The target is a phasin domain-containing protein from Fusarium, or possibly one domain of it.

Target sequence: MASSNKSNRAASTARDFNNTLSSIPAFEAMRFTANYARIAQAELQNCVYQELMVAVKEAANLLPDTFDEWPAEAEEINTRMEEKLKDFDKLAGGFKKFVENARVAAKSQR

Starting minibinder sequence: MKEKKILKKLIKKVKKLAKKYSKEAIEFALDVLEEAIENDYDEDEFFDLLEEKAKEVEKIPSEKKEDILKLLQQVGYMATYLIIFEGDEDD

All structures and binding effects described here are computational predictions, and none has been measured experimentally.

The first design mutates binder leucine 50 to valine, methionine 78 to aspartate and phenylalanine 85 to leucine, and ranks far worse than the starting baseline. Val50 and Leu85 keep their partners, but Asp78 gives up methionine's packing against target Ser108 and Gln109, making only a hydrogen bond to Gln109. A short, charged side chain may suit this patch poorly.

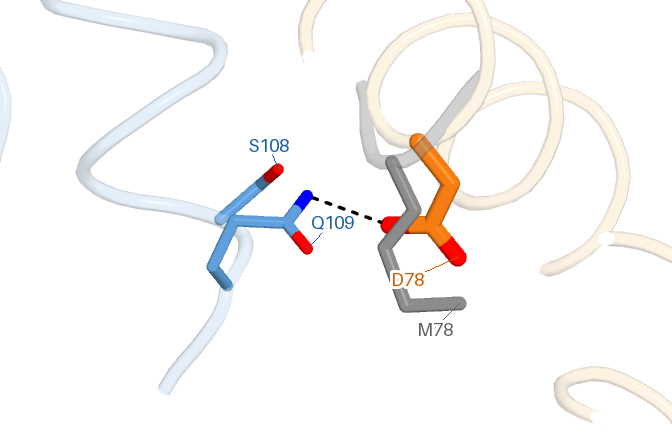
Methionine 78 to aspartate, with the old side chain in gray, the new one in orange and target Ser108 and Gln109 in blue. Only one of the repeated predictions is pictured each time, with dashes for its possible hydrogen bonds; the discussion ignores those that don't recur across predictions.

Mutating phenylalanine 47 to tryptophan, threonine 80 to phenylalanine and tyrosine 81 to histidine is predicted to impair binding severely. The complex cannot be modelled reliably, so the cause is uncertain. Binder Thr80 originally fits against target Thr33 and Ala105, where a ring may be too bulky.

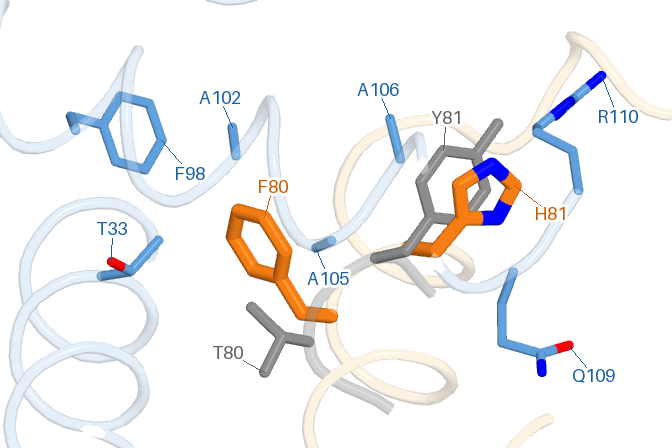
Threonine 80 to phenylalanine and tyrosine 81 to histidine, with target Thr33, Ala105, Ala106 and Gln109.

Changing isoleucine 6 to methionine, phenylalanine 47 to isoleucine and isoleucine 83 to tyrosine gives a better predicted binder. Ile47 still meets target Met30 and Arg31 but no longer Ala34, while Met6 and Tyr83 make no lasting contact. Binder Ile84 newly reaches target Ala37, although the contacts do not clearly explain the gain. All three mutations enter the baseline.

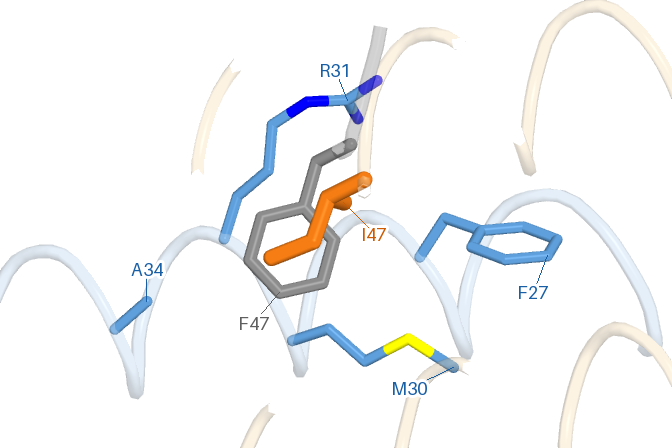
Phenylalanine 47 to isoleucine, with target Phe27, Met30, Arg31 and Ala34.

The next design takes aspartate 44 to glutamine, leucine 50 to arginine and glutamine 73 to valine, and is expected to reduce affinity sharply. Its placement on the target is uncertain. Binder Leu50 lies against target Phe27 in the baseline, so arginine may bring charge into a nonpolar contact.

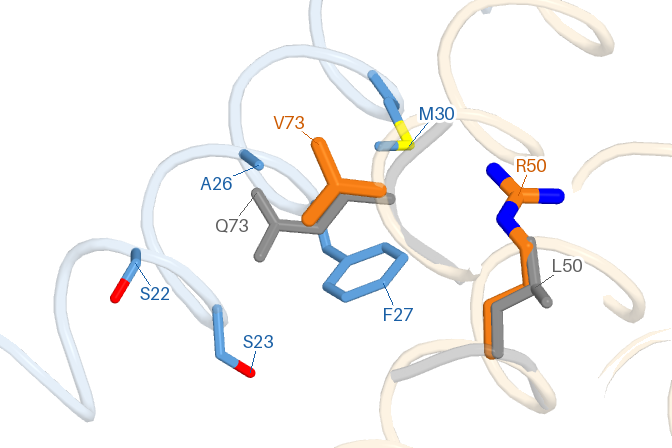
Glutamine 73 to valine and leucine 50 to arginine, overlaid on the baseline pose near target Ser22, Ala26 and Phe27.

With leucine 17 to tryptophan, glutamate 51 to methionine and glutamate 89 to histidine, the design ranks far worse. Met51 still touches target Phe27 but cannot replace glutamate's salt bridge to Arg31, a plausible cost. Neither Trp17 nor His89 engages the target, and binder Met78 loses its hold on target Ser108.

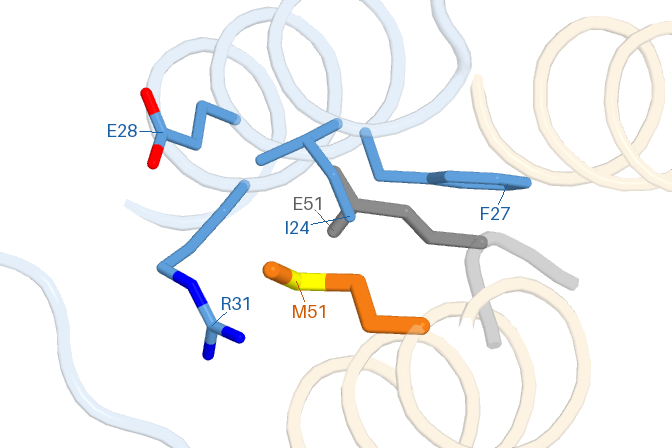
Glutamate 51 to methionine, with target Phe27, Glu28 and Arg31.

Mutating tyrosine 77 to leucine, methionine 78 to serine and phenylalanine 85 to leucine is predicted to diminish binding greatly. Leu77 gains target Ser108 but loses Ala26 and Val104, and Ser78 offers only a hydrogen bond to target Gln109. The smaller residues probably cover this surface less well, even though Leu85 adds target Ala106.

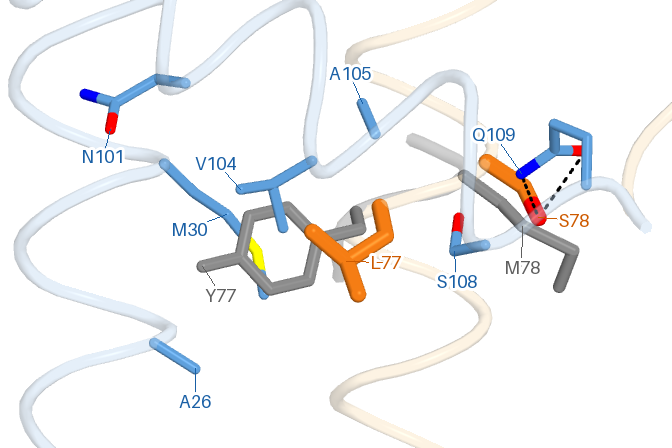
Tyrosine 77 to leucine and methionine 78 to serine, with target Ala26, Met30, Val104, Ser108 and Gln109.

Together, glutamate 43 to tyrosine, glutamine 73 to lysine and isoleucine 84 to valine are predicted to improve binding. Whereas Glu43 only grazes the target, Tyr43 rests on its Ala34 and hydrogen-bonds to its Met30 backbone. Binder Tyr83 now engages target Ala34 and Arg38. Lys73 stays against target Ala26 and Phe27, and Val84 against target Thr33, Ala37 and Phe98. The gain may come from tyrosine's ability to pack and hydrogen-bond at once, although no mutation is tested alone. This design becomes the baseline.

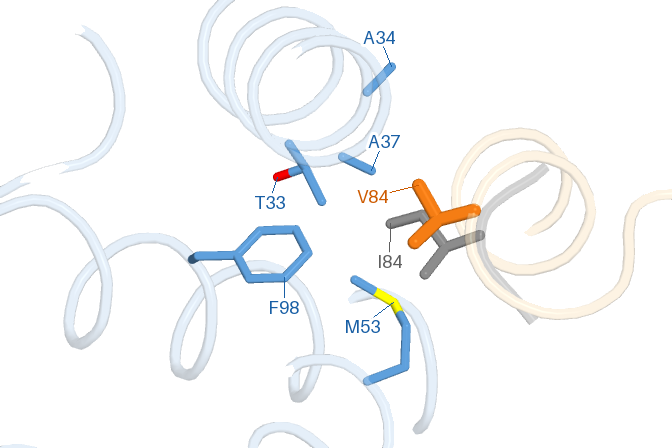
Isoleucine 84 to valine, with target Thr33, Ala37 and Phe98.

Changing lysine 70 to aspartate, methionine 78 to phenylalanine and valine 84 to isoleucine leaves predicted binding about the same, and the baseline stands. Position 70 makes no stable contact, Phe78 preserves packing with target Ser108 and Gln109, and Ile84 shares valine's partners. Both contact sites appear to accept similar hydrophobic residues.

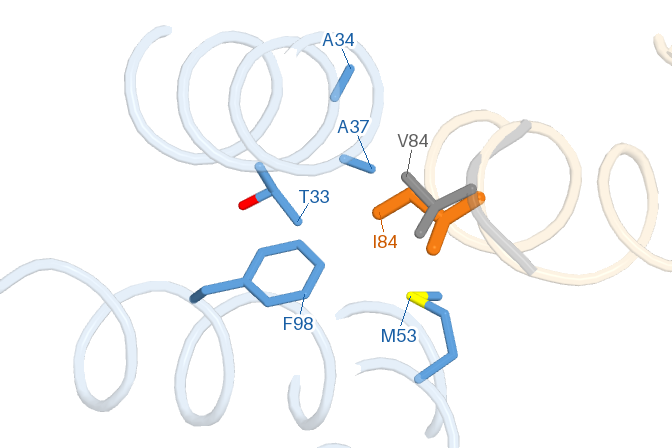
Valine 84 to isoleucine, with target Thr33, Ala37 and Phe98.

A design carrying tyrosine 43 to valine, lysine 65 to histidine and tyrosine 83 to glutamine is a much poorer predicted binder. Val43 cannot supply the hydrogen bond to target Met30, and Gln83 keeps target Ala34 but loses Arg38. Since position 65 lies outside the interface, the missing tyrosines are the likelier cause.

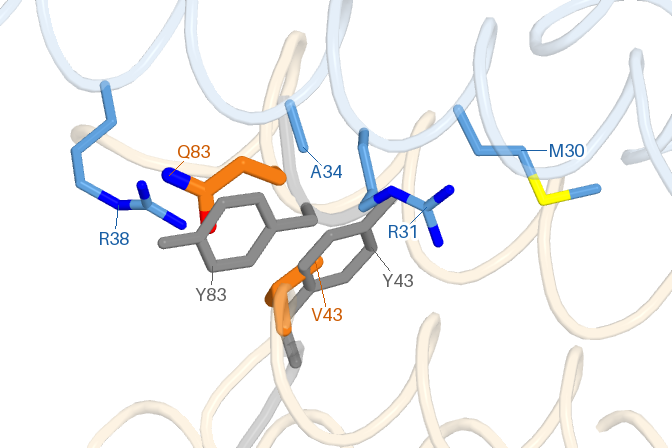
Tyrosine 83 to glutamine and tyrosine 43 to valine, with target Met30, Ala34 and Arg38.

Mutating leucine 17 to valine, lysine 19 to serine and threonine 80 to histidine is expected to reduce affinity markedly. The first two positions have little contact with the target. His80 touches target Thr33 and Ala105, but binder Glu58 and Met78 lose target Ser23 and Ser108, respectively. The larger ring may shift how the binder sits.

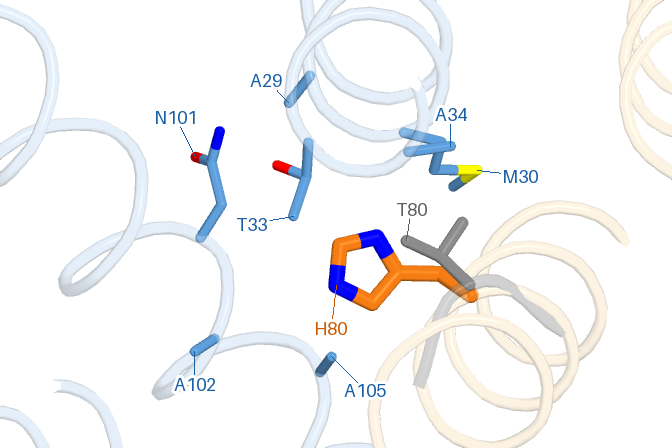
Threonine 80 to histidine, with target Thr33 and Ala105.

With lysine 20 to methionine, lysine 55 to methionine and tyrosine 81 to glutamate, the ranking is essentially unchanged, as is the baseline. Met20 removes a positive charge near target Arg110, and Met55 remains peripheral. Glu81 retains packing with target Ala105, Ala106 and Gln109 and hydrogen-bonds to the Ala106 backbone, suggesting that a ring is dispensable here.

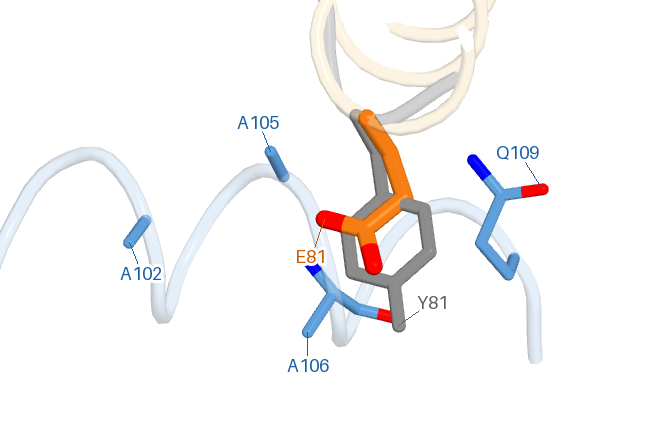
Tyrosine 81 to glutamate near target Ala105, Ala106 and Gln109, with the old binder overlaid on the new pose.

Combining isoleucine 47 to phenylalanine, tyrosine 77 to aspartate and methionine 78 to phenylalanine is predicted to impair binding. Phe47 adds target Met30, but Asp77 loses target Ala26 and Val104 and places a charge on a nonpolar surface. Because Phe78 is tolerated in an earlier design, Asp77 is the stronger suspect.

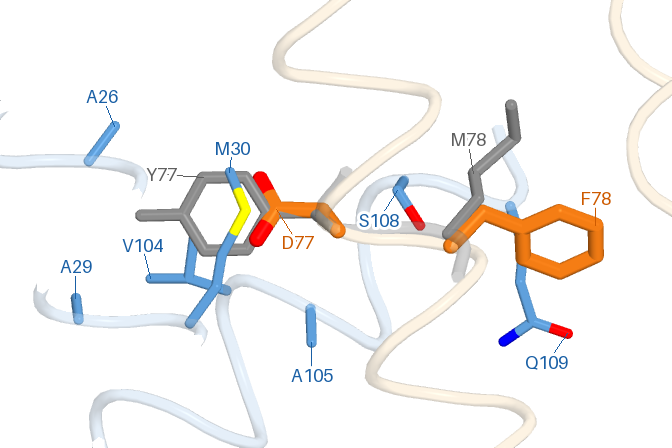
Tyrosine 77 to aspartate and methionine 78 to phenylalanine, with target Ala26, Met30, Val104 and Gln109.

Mutating glutamate 3 to proline, lysine 73 to glutamine and tyrosine 83 to isoleucine has little predicted effect and is not carried forward. Pro3 does not engage the target, and Gln73 packs as lysine does. Ile83 keeps target Ala34 without Arg38, which suggests that tyrosine's hydrogen bond to that arginine is not essential.

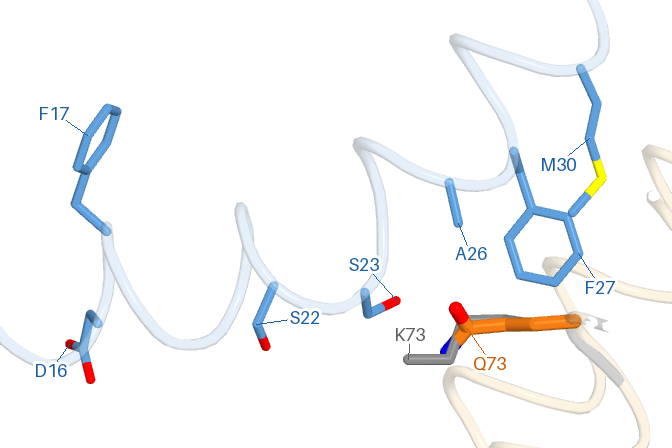
Lysine 73 to glutamine, with target Ala26 and Phe27.

The design with leucine 17 to glutamate, aspartate 44 to asparagine and glutamine 74 to isoleucine ranks worse. Glu17 stays marginal, neutral Asn44 forfeits the salt bridge to target Arg38, and Ile74 cannot reproduce glutamine's hydrogen bond to the target Ser108 backbone. Either polar loss could matter.

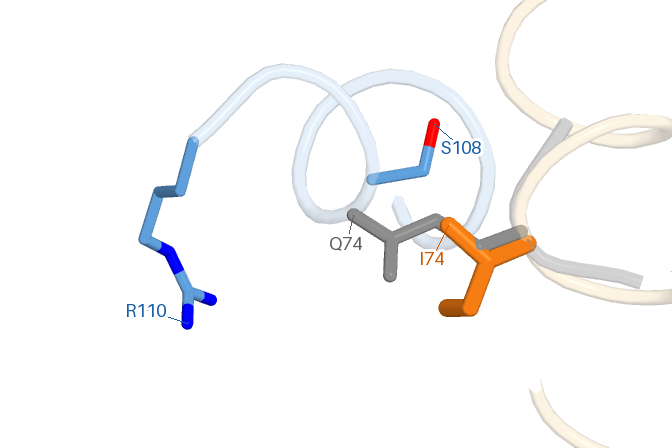
Glutamine 74 to isoleucine, with target Ser108 and Arg110.

Changing leucine 50 to tyrosine, lysine 73 to tyrosine and methionine 78 to asparagine yields a far poorer predicted binder. Tyr50 keeps target Phe27, and Tyr73 extends onto target Leu21, Ser22 and Ser23. Asn78 hydrogen-bonds to target Ser108 and Gln109 without packing against them, again suggesting that polar bonds cannot replace nonpolar bulk there.

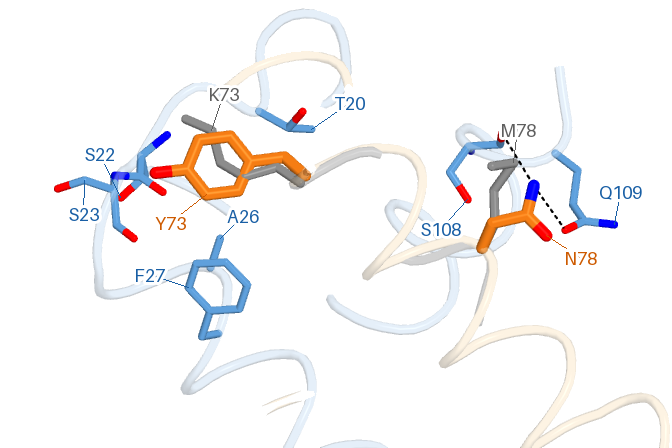
Lysine 73 to tyrosine and methionine 78 to asparagine, with target Ser23, Phe27, Ser108 and Gln109.

Mutating tyrosine 43 to alanine, leucine 69 to phenylalanine and lysine 73 to leucine is predicted to diminish binding. Ala43 reaches neither target Met30 nor Ala34, Phe69 finds no partner, and Leu73 loses target Ala26. Binder Asp44 also loses its salt bridge, so Tyr43 may help seat this end of the interface.

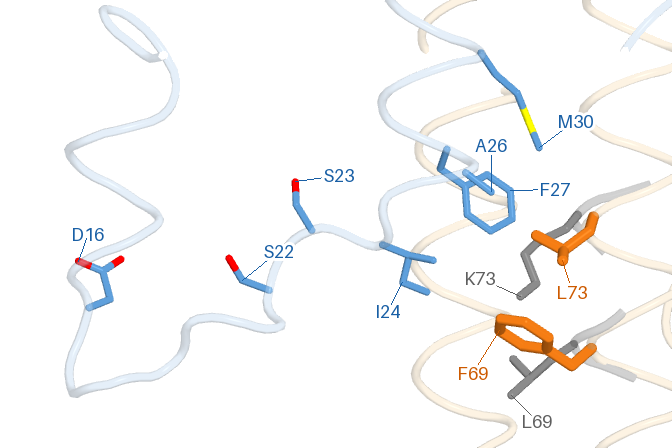
Lysine 73 to leucine and leucine 69 to phenylalanine, with target Ser23, Ala26 and Phe27.

A design combining lysine 73 to valine, methionine 78 to tyrosine and valine 84 to leucine ranks about level with the baseline, which is retained. Val73 keeps lysine's partners, Tyr78 lies against target Gln109, and Leu84 exchanges target Ala37 for Ala102. Largely preserved packing probably explains the tolerance.

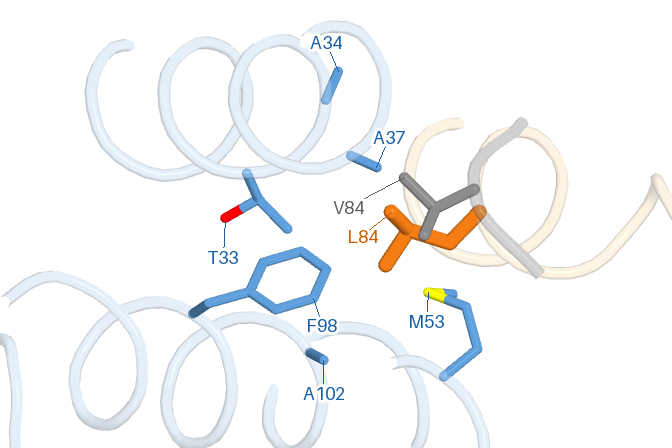
Valine 84 to leucine, with target Thr33, Ala37, Phe98 and Ala102.

Changing isoleucine 47 to phenylalanine, lysine 73 to aspartate and tyrosine 77 to alanine is expected to reduce affinity. Asp73 only brushes target Ala26 and Phe27, and Ala77 gives up tyrosine's broad packing. The added contact between Phe47 and target Met30 apparently does not compensate.

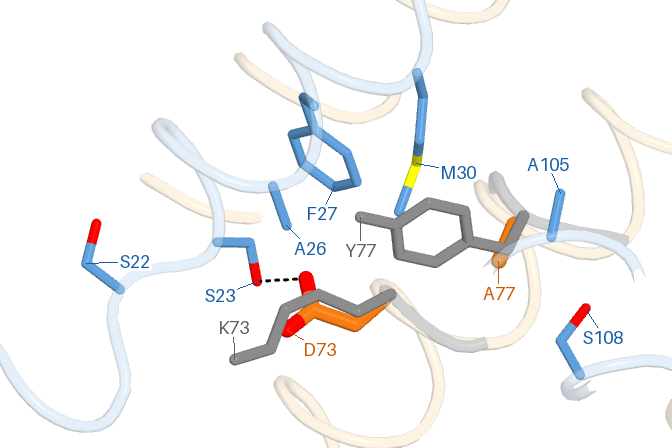
Lysine 73 to aspartate and tyrosine 77 to alanine, with target Ala26, Phe27, Met30 and Ala105.

Mutating lysine 20 to aspartate, leucine 50 to valine and valine 84 to tyrosine gives a poorer predicted binder. Asp20 forms no salt bridge with target Arg110, and Val50 keeps target Phe27. Tyr84 leaves target Thr33 and Phe98 for Ala34 and Arg38, while binder Ile47 loses its packing. The ring may be too large for valine's site.

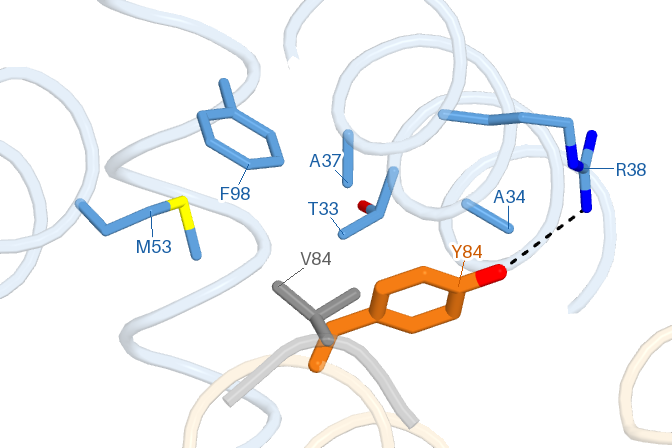
Valine 84 to tyrosine, with target Thr33, Ala34, Arg38 and Phe98.

The best design overall is the seventh, which ranks far better than the start. It carries isoleucine 6 to methionine, glutamate 43 to tyrosine, phenylalanine 47 to isoleucine, glutamine 73 to lysine, isoleucine 83 to tyrosine and isoleucine 84 to valine.

Final sequence: MKEKKMLKKLIKKVKKLAKKYSKEAIEFALDVLEEAIENDYDYDEFIDLLEEKAKEVEKIPSEKKEDILKLLKQVGYMATYLYVFEGDEDD

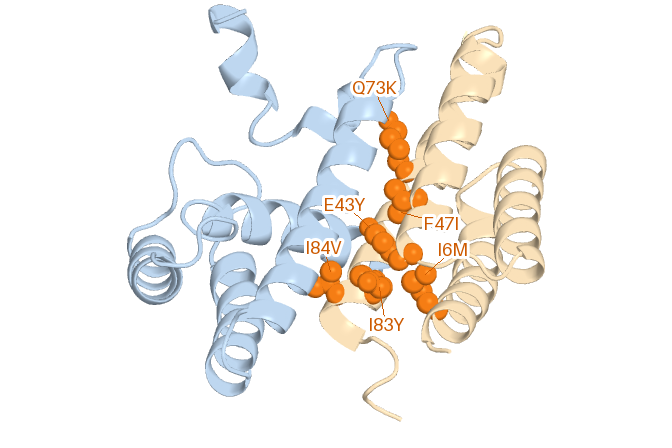
The final complex, with the target in pale blue, the binder in pale orange and side chains that differ from the start as orange spheres.

The predictions favor a binder whose third and fourth helices cover the target's nonpolar surface around Phe27, Met30, Ala34 and Ala105, although each preference is inferred from grouped mutations. On the binder, they favor tyrosines at 43 and 77, leucine at 50, methionine or an aromatic residue at 78, a small residue such as threonine at 80, and valine, isoleucine or leucine at 84. Around this core, they favor keeping binder Asp44 and Glu51 paired with target Arg38 and Arg31, respectively, and binder Gln74 bonded to the target Ser108 backbone.

Binder positions 73, 81 and 83 appear more permissive. The changes to avoid are shrinking 43 or 77, placing short polar residues at 78, introducing rings at 80 or 84, and neutralizing the acids that pair with target arginines.